Student: The target is a GIY-YIG domain-containing protein: MKWQVYIILCSDNTLYTGITTDIEKRFHQHETEKGAKYFRGRQPLKVVYLEKDHTRSSAARRESRIKAMNRTDKGLLVSQVNRA

The starting antibody Fv is: VH: EVQLVQSGAEVKKPGSSVKVSCKASGGTFRRYRISWVRQAPGQGLEWMGAISARFDDTNYAQKFQGRVTITADESTSTAYMELSSLRSEDTAVYYCARGPSIFSEFDYWGQGTLVTVSS VL: NFMLTQPHSVSESPGKTVTISCTRSSGSIGSSFVQWYQQRPGSAPTTVIYENSKRASGVPDRFSGSIDSSSNSASLTISGLKTEDEADYYCQSQDGIGRTWIFGGGTKLTVL

Folding the sequences together gives this model.
């Protein structure tokens, strides 16, 4: 069971944090308005952060921790760019 | 090494259709969005449409809606673009280009396919 | 959909700096990433700038990209011009409505 923690940069320059088992499927859902309602009126631009190989519970805890970060700490977290 | 290899040049008559292929090697085909971009002689780049191969989800530029069909075959790692009801103004080099489905830019381009529409 | 307007051509001497503009007709330039592509005669385009200001692998640091919300535009700046920089340059952005990709009209850079 492989959960992923992700951050998406949005068209209004906000950052959306979520968890999923399949980031490609989840991103497609968000960009086609079949995902979170946060993306009604916002375009997902890019996955800017991805942590793989979580359990469901560890992903949920990590998501909560990221959502609680101040802007500076979240900025440092997403400053690394990984491309496949 | 990533490569996008397109089918060869074609000469077509007005009113016919053309189908151009784009075979991808390197990387996992289903992770990518394949776009088709054309360039008429002496003209700029014009996006025609794209497919998210994994989801068989297509989007077309409004100008080509109804005339273009983009498909993909994951088993052969090949995308196809078919343009129907050809006119002389459809003479162009047709490129495929890819980018990861979770990014917005293209990272690799095919070599281009010249399609000439003449009577 | 919006349009991206570029100057048709620019020219400058070797060693100098040139800036190519890309102006968005409606909606904010900042609502999507801007990419820049270089195309030499007879060749497929290649990426030089992605995500507004990031250089693609192998692109010299004399290439830079930026966006400006006040003029609703993006800019490609090439310093220390070399004759090898002579090419066509295209900006590109994404329209979230309709999920489409938009190219600028292209700019021919001549290095005199």

Where do they meet?

Tutor: On a helix bearing target E24, K25, H28 and E31, and on strands bearing target L9, L45 and K46, with loops nearby. These structures are computed, and every verdict on binding is a prediction from the modeled interface, not a measurement. Binder residues are marked HC or LC, for heavy or light chain, and numbered sequentially along each. Unmarked residues are the target's.

Student: LC G98, in CDR-L3, makes no consistent target contact. Would LC G98T hurt binding?

Tutor: No, it's predicted to help, actually, and this mutant becomes the incumbent, our best so far. Threonine makes no consistent contact either, so the contacts don't explain the gain.

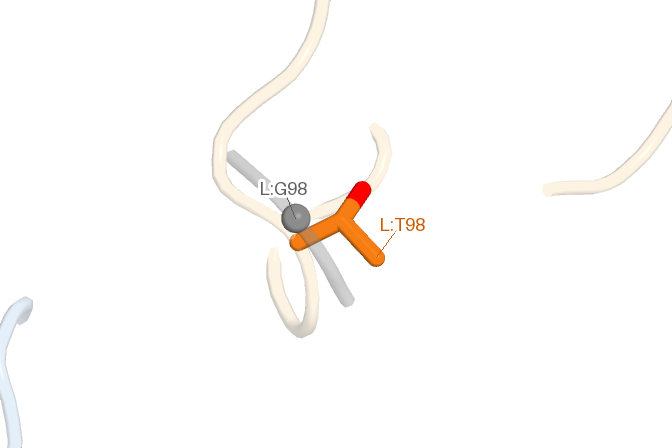
LC G98T, old side chain gray and new orange, with no target residue (blue in other close-ups) near enough to draw. Throughout, dashed lines are the polar contacts of just the one model drawn; the text goes by what most predictions agree on, which may be fewer bonds.

Student: Next door, LC I97 grazes Q43. If I drop LC I97T from the panel, would I miss a better binder?

Tutor: No, predicted binding is about the same, so the incumbent stays. Threonine also just brushes Q43, suggesting that little depends on this contact.

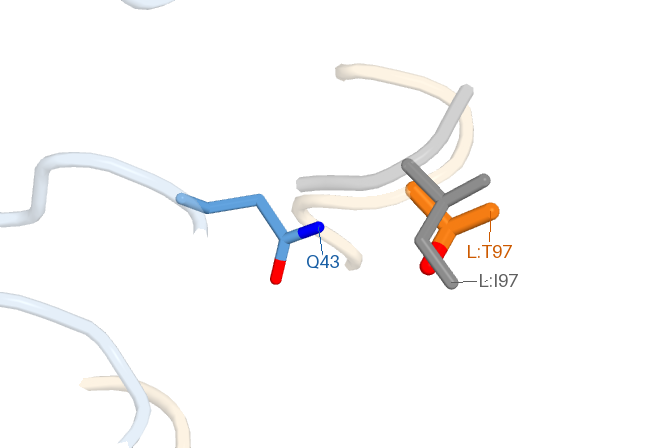
LC I97T beside target Q43.

Student: HC R31, in CDR-H1, lies against E24 and forms a salt bridge with it. What's the effect of HC R31K?

Tutor: Neutral, by prediction, and arginine stays. Lysine loses the bridge and hardly reaches E24, but keeping a positive charge near this acidic patch may be enough.

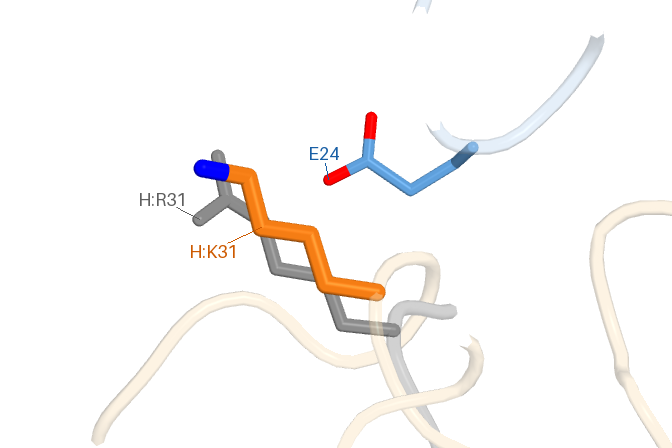
HC R31K beside target E24.

Student: LC G96, in CDR-L3, lightly touches Q43. Would LC G96D hurt?

Tutor: Yes, it's predicted to hurt badly. The mutant has no reliable bound arrangement, so there are no new contacts to read. Perhaps the loop needs glycine's small size or backbone freedom.

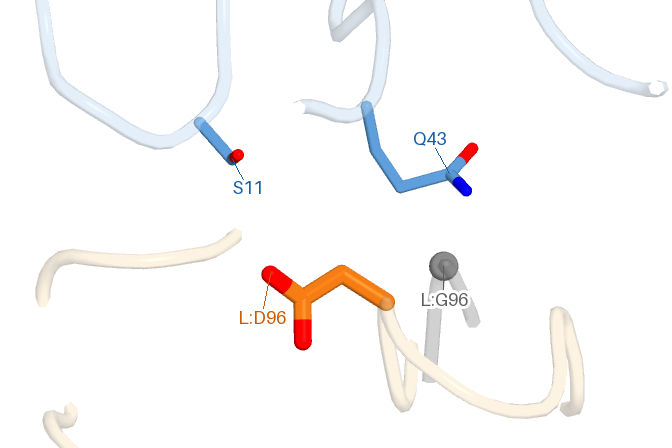
LC G96D with target S11 and Q43.

Student: HC D57, in CDR-H2, rests against H28 and hydrogen-bonds to it. I'm tempted to drop HC D57F. Would I miss a better binder?

Tutor: No, drop it; predicted binding declines sharply. Its placement on the target is uncertain, but phenylalanine cannot make that hydrogen bond and may be too bulky here.

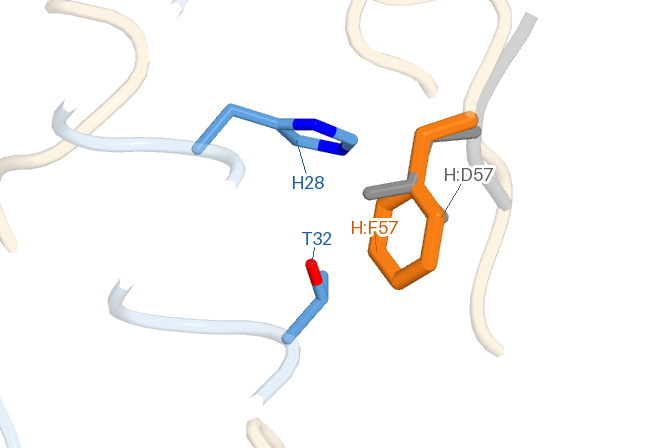
HC D57F laid onto the incumbent's pose, with target H28 and T32.

Student: HC S52, in the same loop, has no lasting target contact. What's the effect of HC S52Y?

Tutor: Positive. The predicted gain is large, making this the incumbent. Tyrosine sits against E24 and H28 and hydrogen-bonds to E24, probably spanning a gap that serine cannot. CDR-H3 contacts change too: HC F103 gains L45, while HC I102 loses E24 and V47.

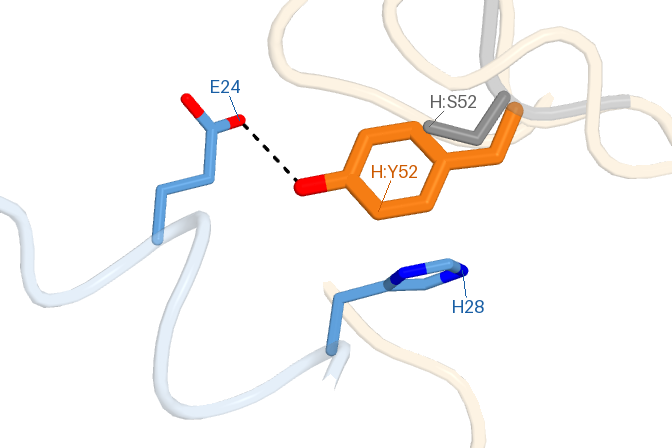
HC S52Y with target E24 and H28.

Student: HC I102 now leans on E31. Would HC I102L weaken the grip?

Tutor: No, likely no real effect on computed binding, so isoleucine stays. Leucine meets F27 and V47, while HC F103 loses L45 and LC R99 loses a salt bridge to E31. The gains and losses may cancel.

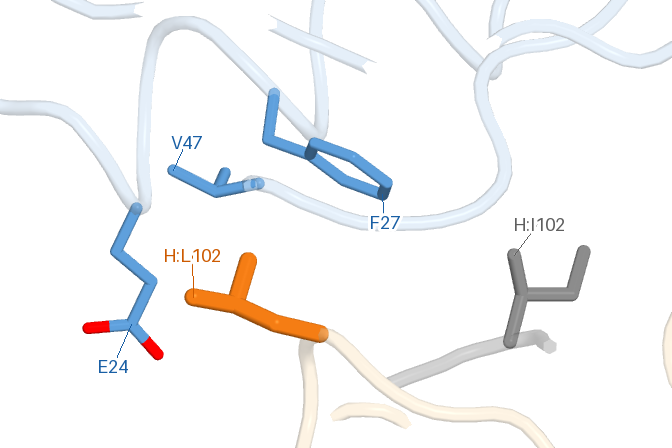
HC I102L, the old binder laid onto the new pose, with target E24, F27 and V47.

Student: In this incumbent, HC R31 only skims E24. Would skipping HC R31Y mean missing a better binder?

Tutor: No, skip it; modeled binding falls steeply. The new ring does contact E24, and HC I102 regains E24 and V47. But HC Y52 leaves E24 to hydrogen-bond with E31, and HC R33 loses its salt bridge to E31. Since lysine is tolerated in the earlier setting, lost charge or ring bulk may be unsettling this network.

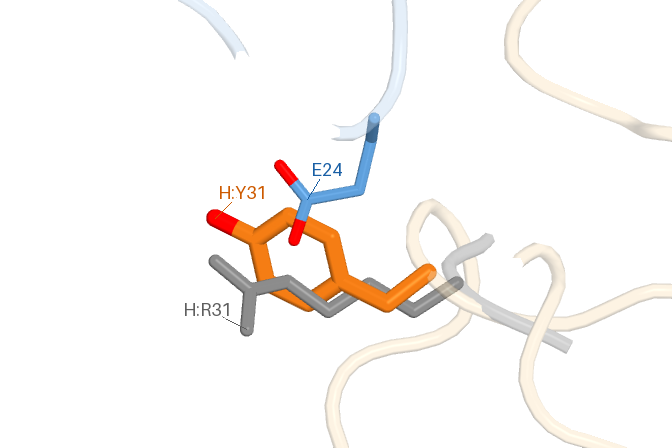
HC R31Y beside target E24.

Student: HC Y52 touches E24 and H28, with a hydrogen bond to E24. Your verdict on HC Y52M?

Tutor: Negative, as predicted binding weakens. Methionine keeps H28 but loses E24; HC I102 recovers E24 and V47, and HC F103 loses L45. A flexible side chain without a hydroxyl seems to do only part of tyrosine's job.

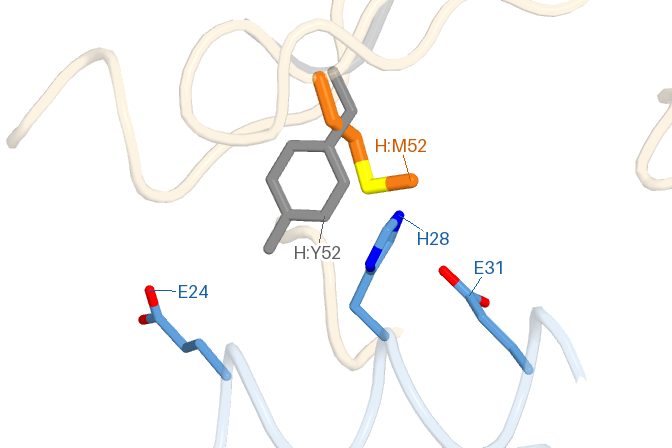
HC Y52M with target E24, H28 and E31.

Student: HC F55, also in CDR-H2, lies across E24, K25 and H28. Would HC F55Y hurt?

Tutor: Yes, it's predicted to hurt a great deal. The ring still meets K25 and H28, and tyrosine hydrogen-bonds to the backbone of E24 and K25. However, HC Y52 loses its hold on E24, and HC R33 its bridge to E31. Accommodating one extra hydroxyl may displace more valuable interactions.

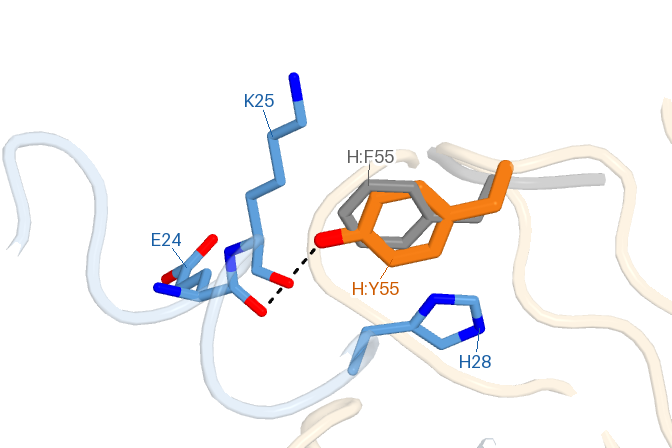
HC F55Y with target E24, K25 and H28.

Student: LC Q94, in CDR-L3, has no persistent target contact. I'm tempted to drop LC Q94T. Would that cost me a better binder?

Tutor: Yes, keep it; it's predicted to bind better and becomes the incumbent. Threonine has no persistent contact either. It might support the loop's shape, but the contacts offer no explanation.

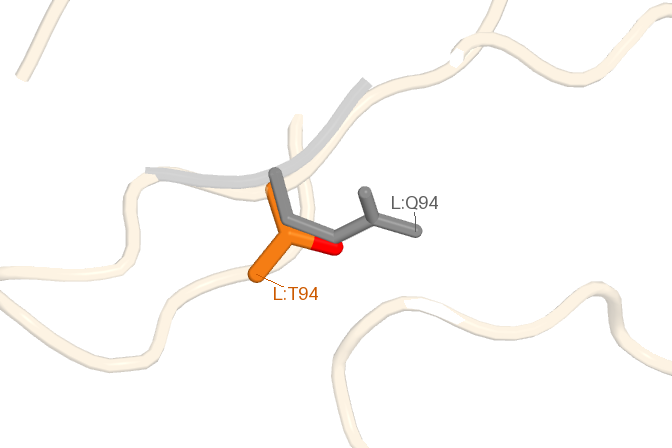
LC Q94T, with no target residue near enough to draw.

Student: HC Y52 still holds E24 and H28. What does HC Y52N do to binding?

Tutor: Negative, and the predicted loss is large. Asparagine only grazes H28. HC R54 also stops packing against E24, though HC F103 picks up K46. Like serine, asparagine is probably too short, so polarity alone seems insufficient.

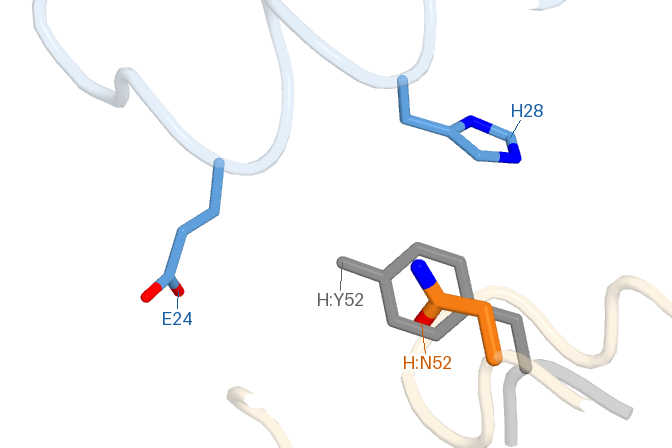
HC Y52N with target E24 and H28.

Student: LC E51, in CDR-L2, presses against K46 and forms a salt bridge with it. Would LC E51F hurt?

Tutor: Yes, weaker binding is expected. Phenylalanine still touches K46 but cannot pair with its charge, and LC F33 loses L9. Those losses apparently outweigh a new contact between LC R99 and T32 and relief of the like-charge pairing between LC K54 and K46.

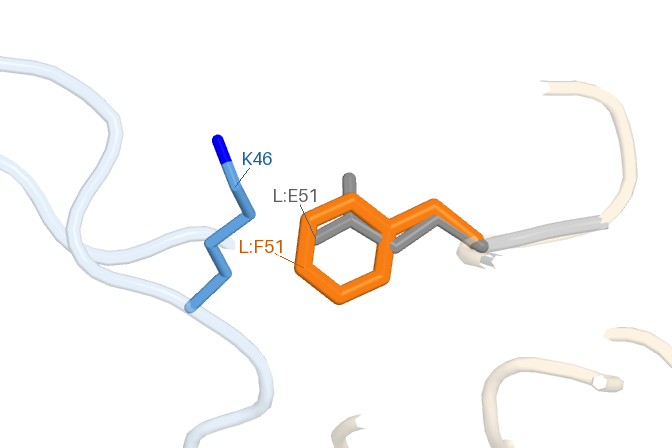
LC E51F beside target K46.

Student: HC I102 still rests on E31. With LC Q94T now in place, would dropping HC I102L mean missing a better binder?

Tutor: No, it's predicted to bind about the same, and the incumbent stands. Leucine makes only glancing contact with E31. Either aliphatic side chain seems acceptable in both settings.

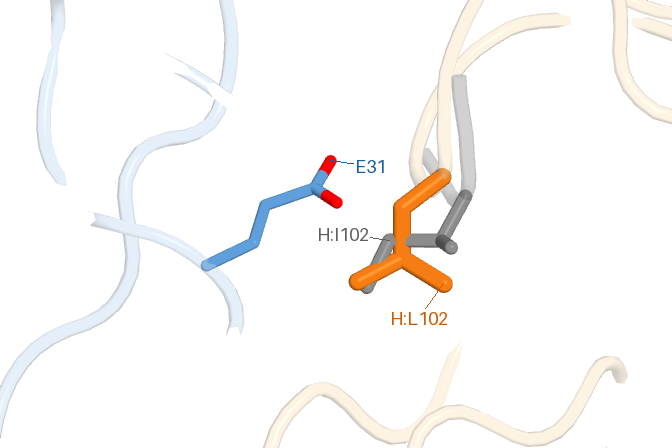
HC I102L beside target E31.

Student: HC F55 now covers K25 and H28. What's the effect of HC F55N?

Tutor: Negative, with a severe predicted loss. No dependable bound structure emerges. A small polar group probably cannot replace the ring's broad surface, and given the tyrosine result, the site seems to prefer a ring without a hydroxyl.

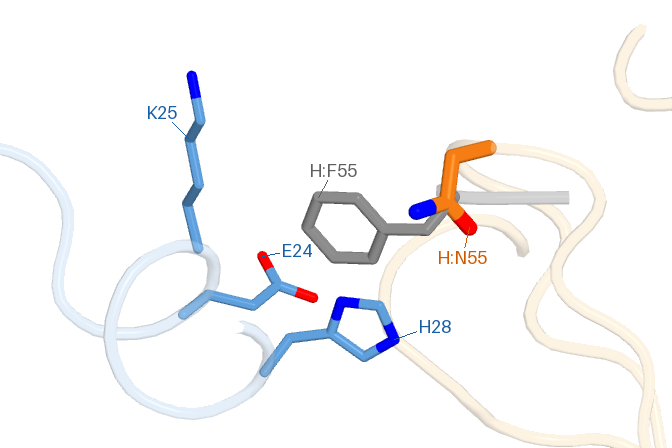
HC F55N laid onto the incumbent's pose, with target E24, K25 and H28.

Student: Which design ranks highest overall?

Tutor: The one carrying the mutations LC G98T, HC S52Y and LC Q94T. It has a confidently modeled interface and is predicted to bind far better than the start: VH: EVQLVQSGAEVKKPGSSVKVSCKASGGTFRRYRISWVRQAPGQGLEWMGAIYARFDDTNYAQKFQGRVTITADESTSTAYMELSSLRSEDTAVYYCARGPSIFSEFDYWGQGTLVTVSS VL: NFMLTQPHSVSESPGKTVTISCTRSSGSIGSSFVQWYQQRPGSAPTTVIYENSKRASGVPDRFSGSIDSSSNSASLTISGLKTEDEADYYCQSTDGITRTWIFGGGTKLTVL

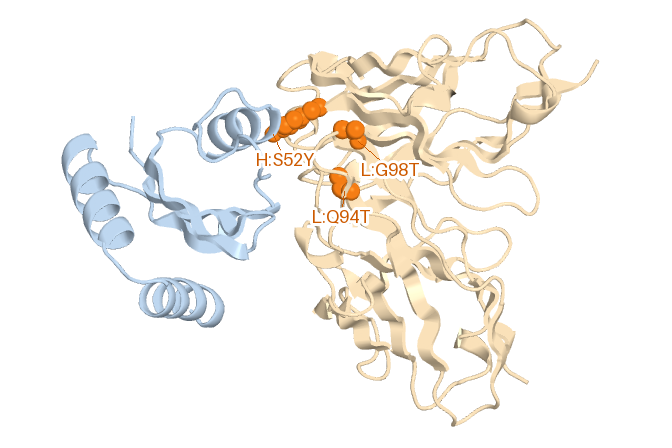
The final complex, target pale blue and binder pale orange, with side chains that differ from the start as orange spheres.

Student: So what does this target want from a binder?

Tutor: The predictions favor a CDR-H2 fitted closely to the helix: tyrosine at HC 52 to reach both E24 and H28, phenylalanine at HC 55 against K25 and H28, and aspartate at HC 57 to hydrogen-bond with H28.

Around that core, they favor complementary charges. HC R31 pairs with E24, HC R54 with D22 and E24, HC R33 and LC R99 with E31, and LC E51 with K46. HC F103 covers Q43, P44 and L45, and LC F33 covers L9, L45 and K46, though no mutant tests either ring. In CDR-L3, threonine is favored at LC 94 and LC 98, with glycine kept at LC 96.

The predictions tolerate lysine at HC 31, leucine at HC 102 and threonine at LC 97. They argue against replacing the charges at HC 31, HC 57 or LC 51 with aromatic rings, removing the rings at HC 52 or HC 55, or adding even a hydroxyl to HC F55.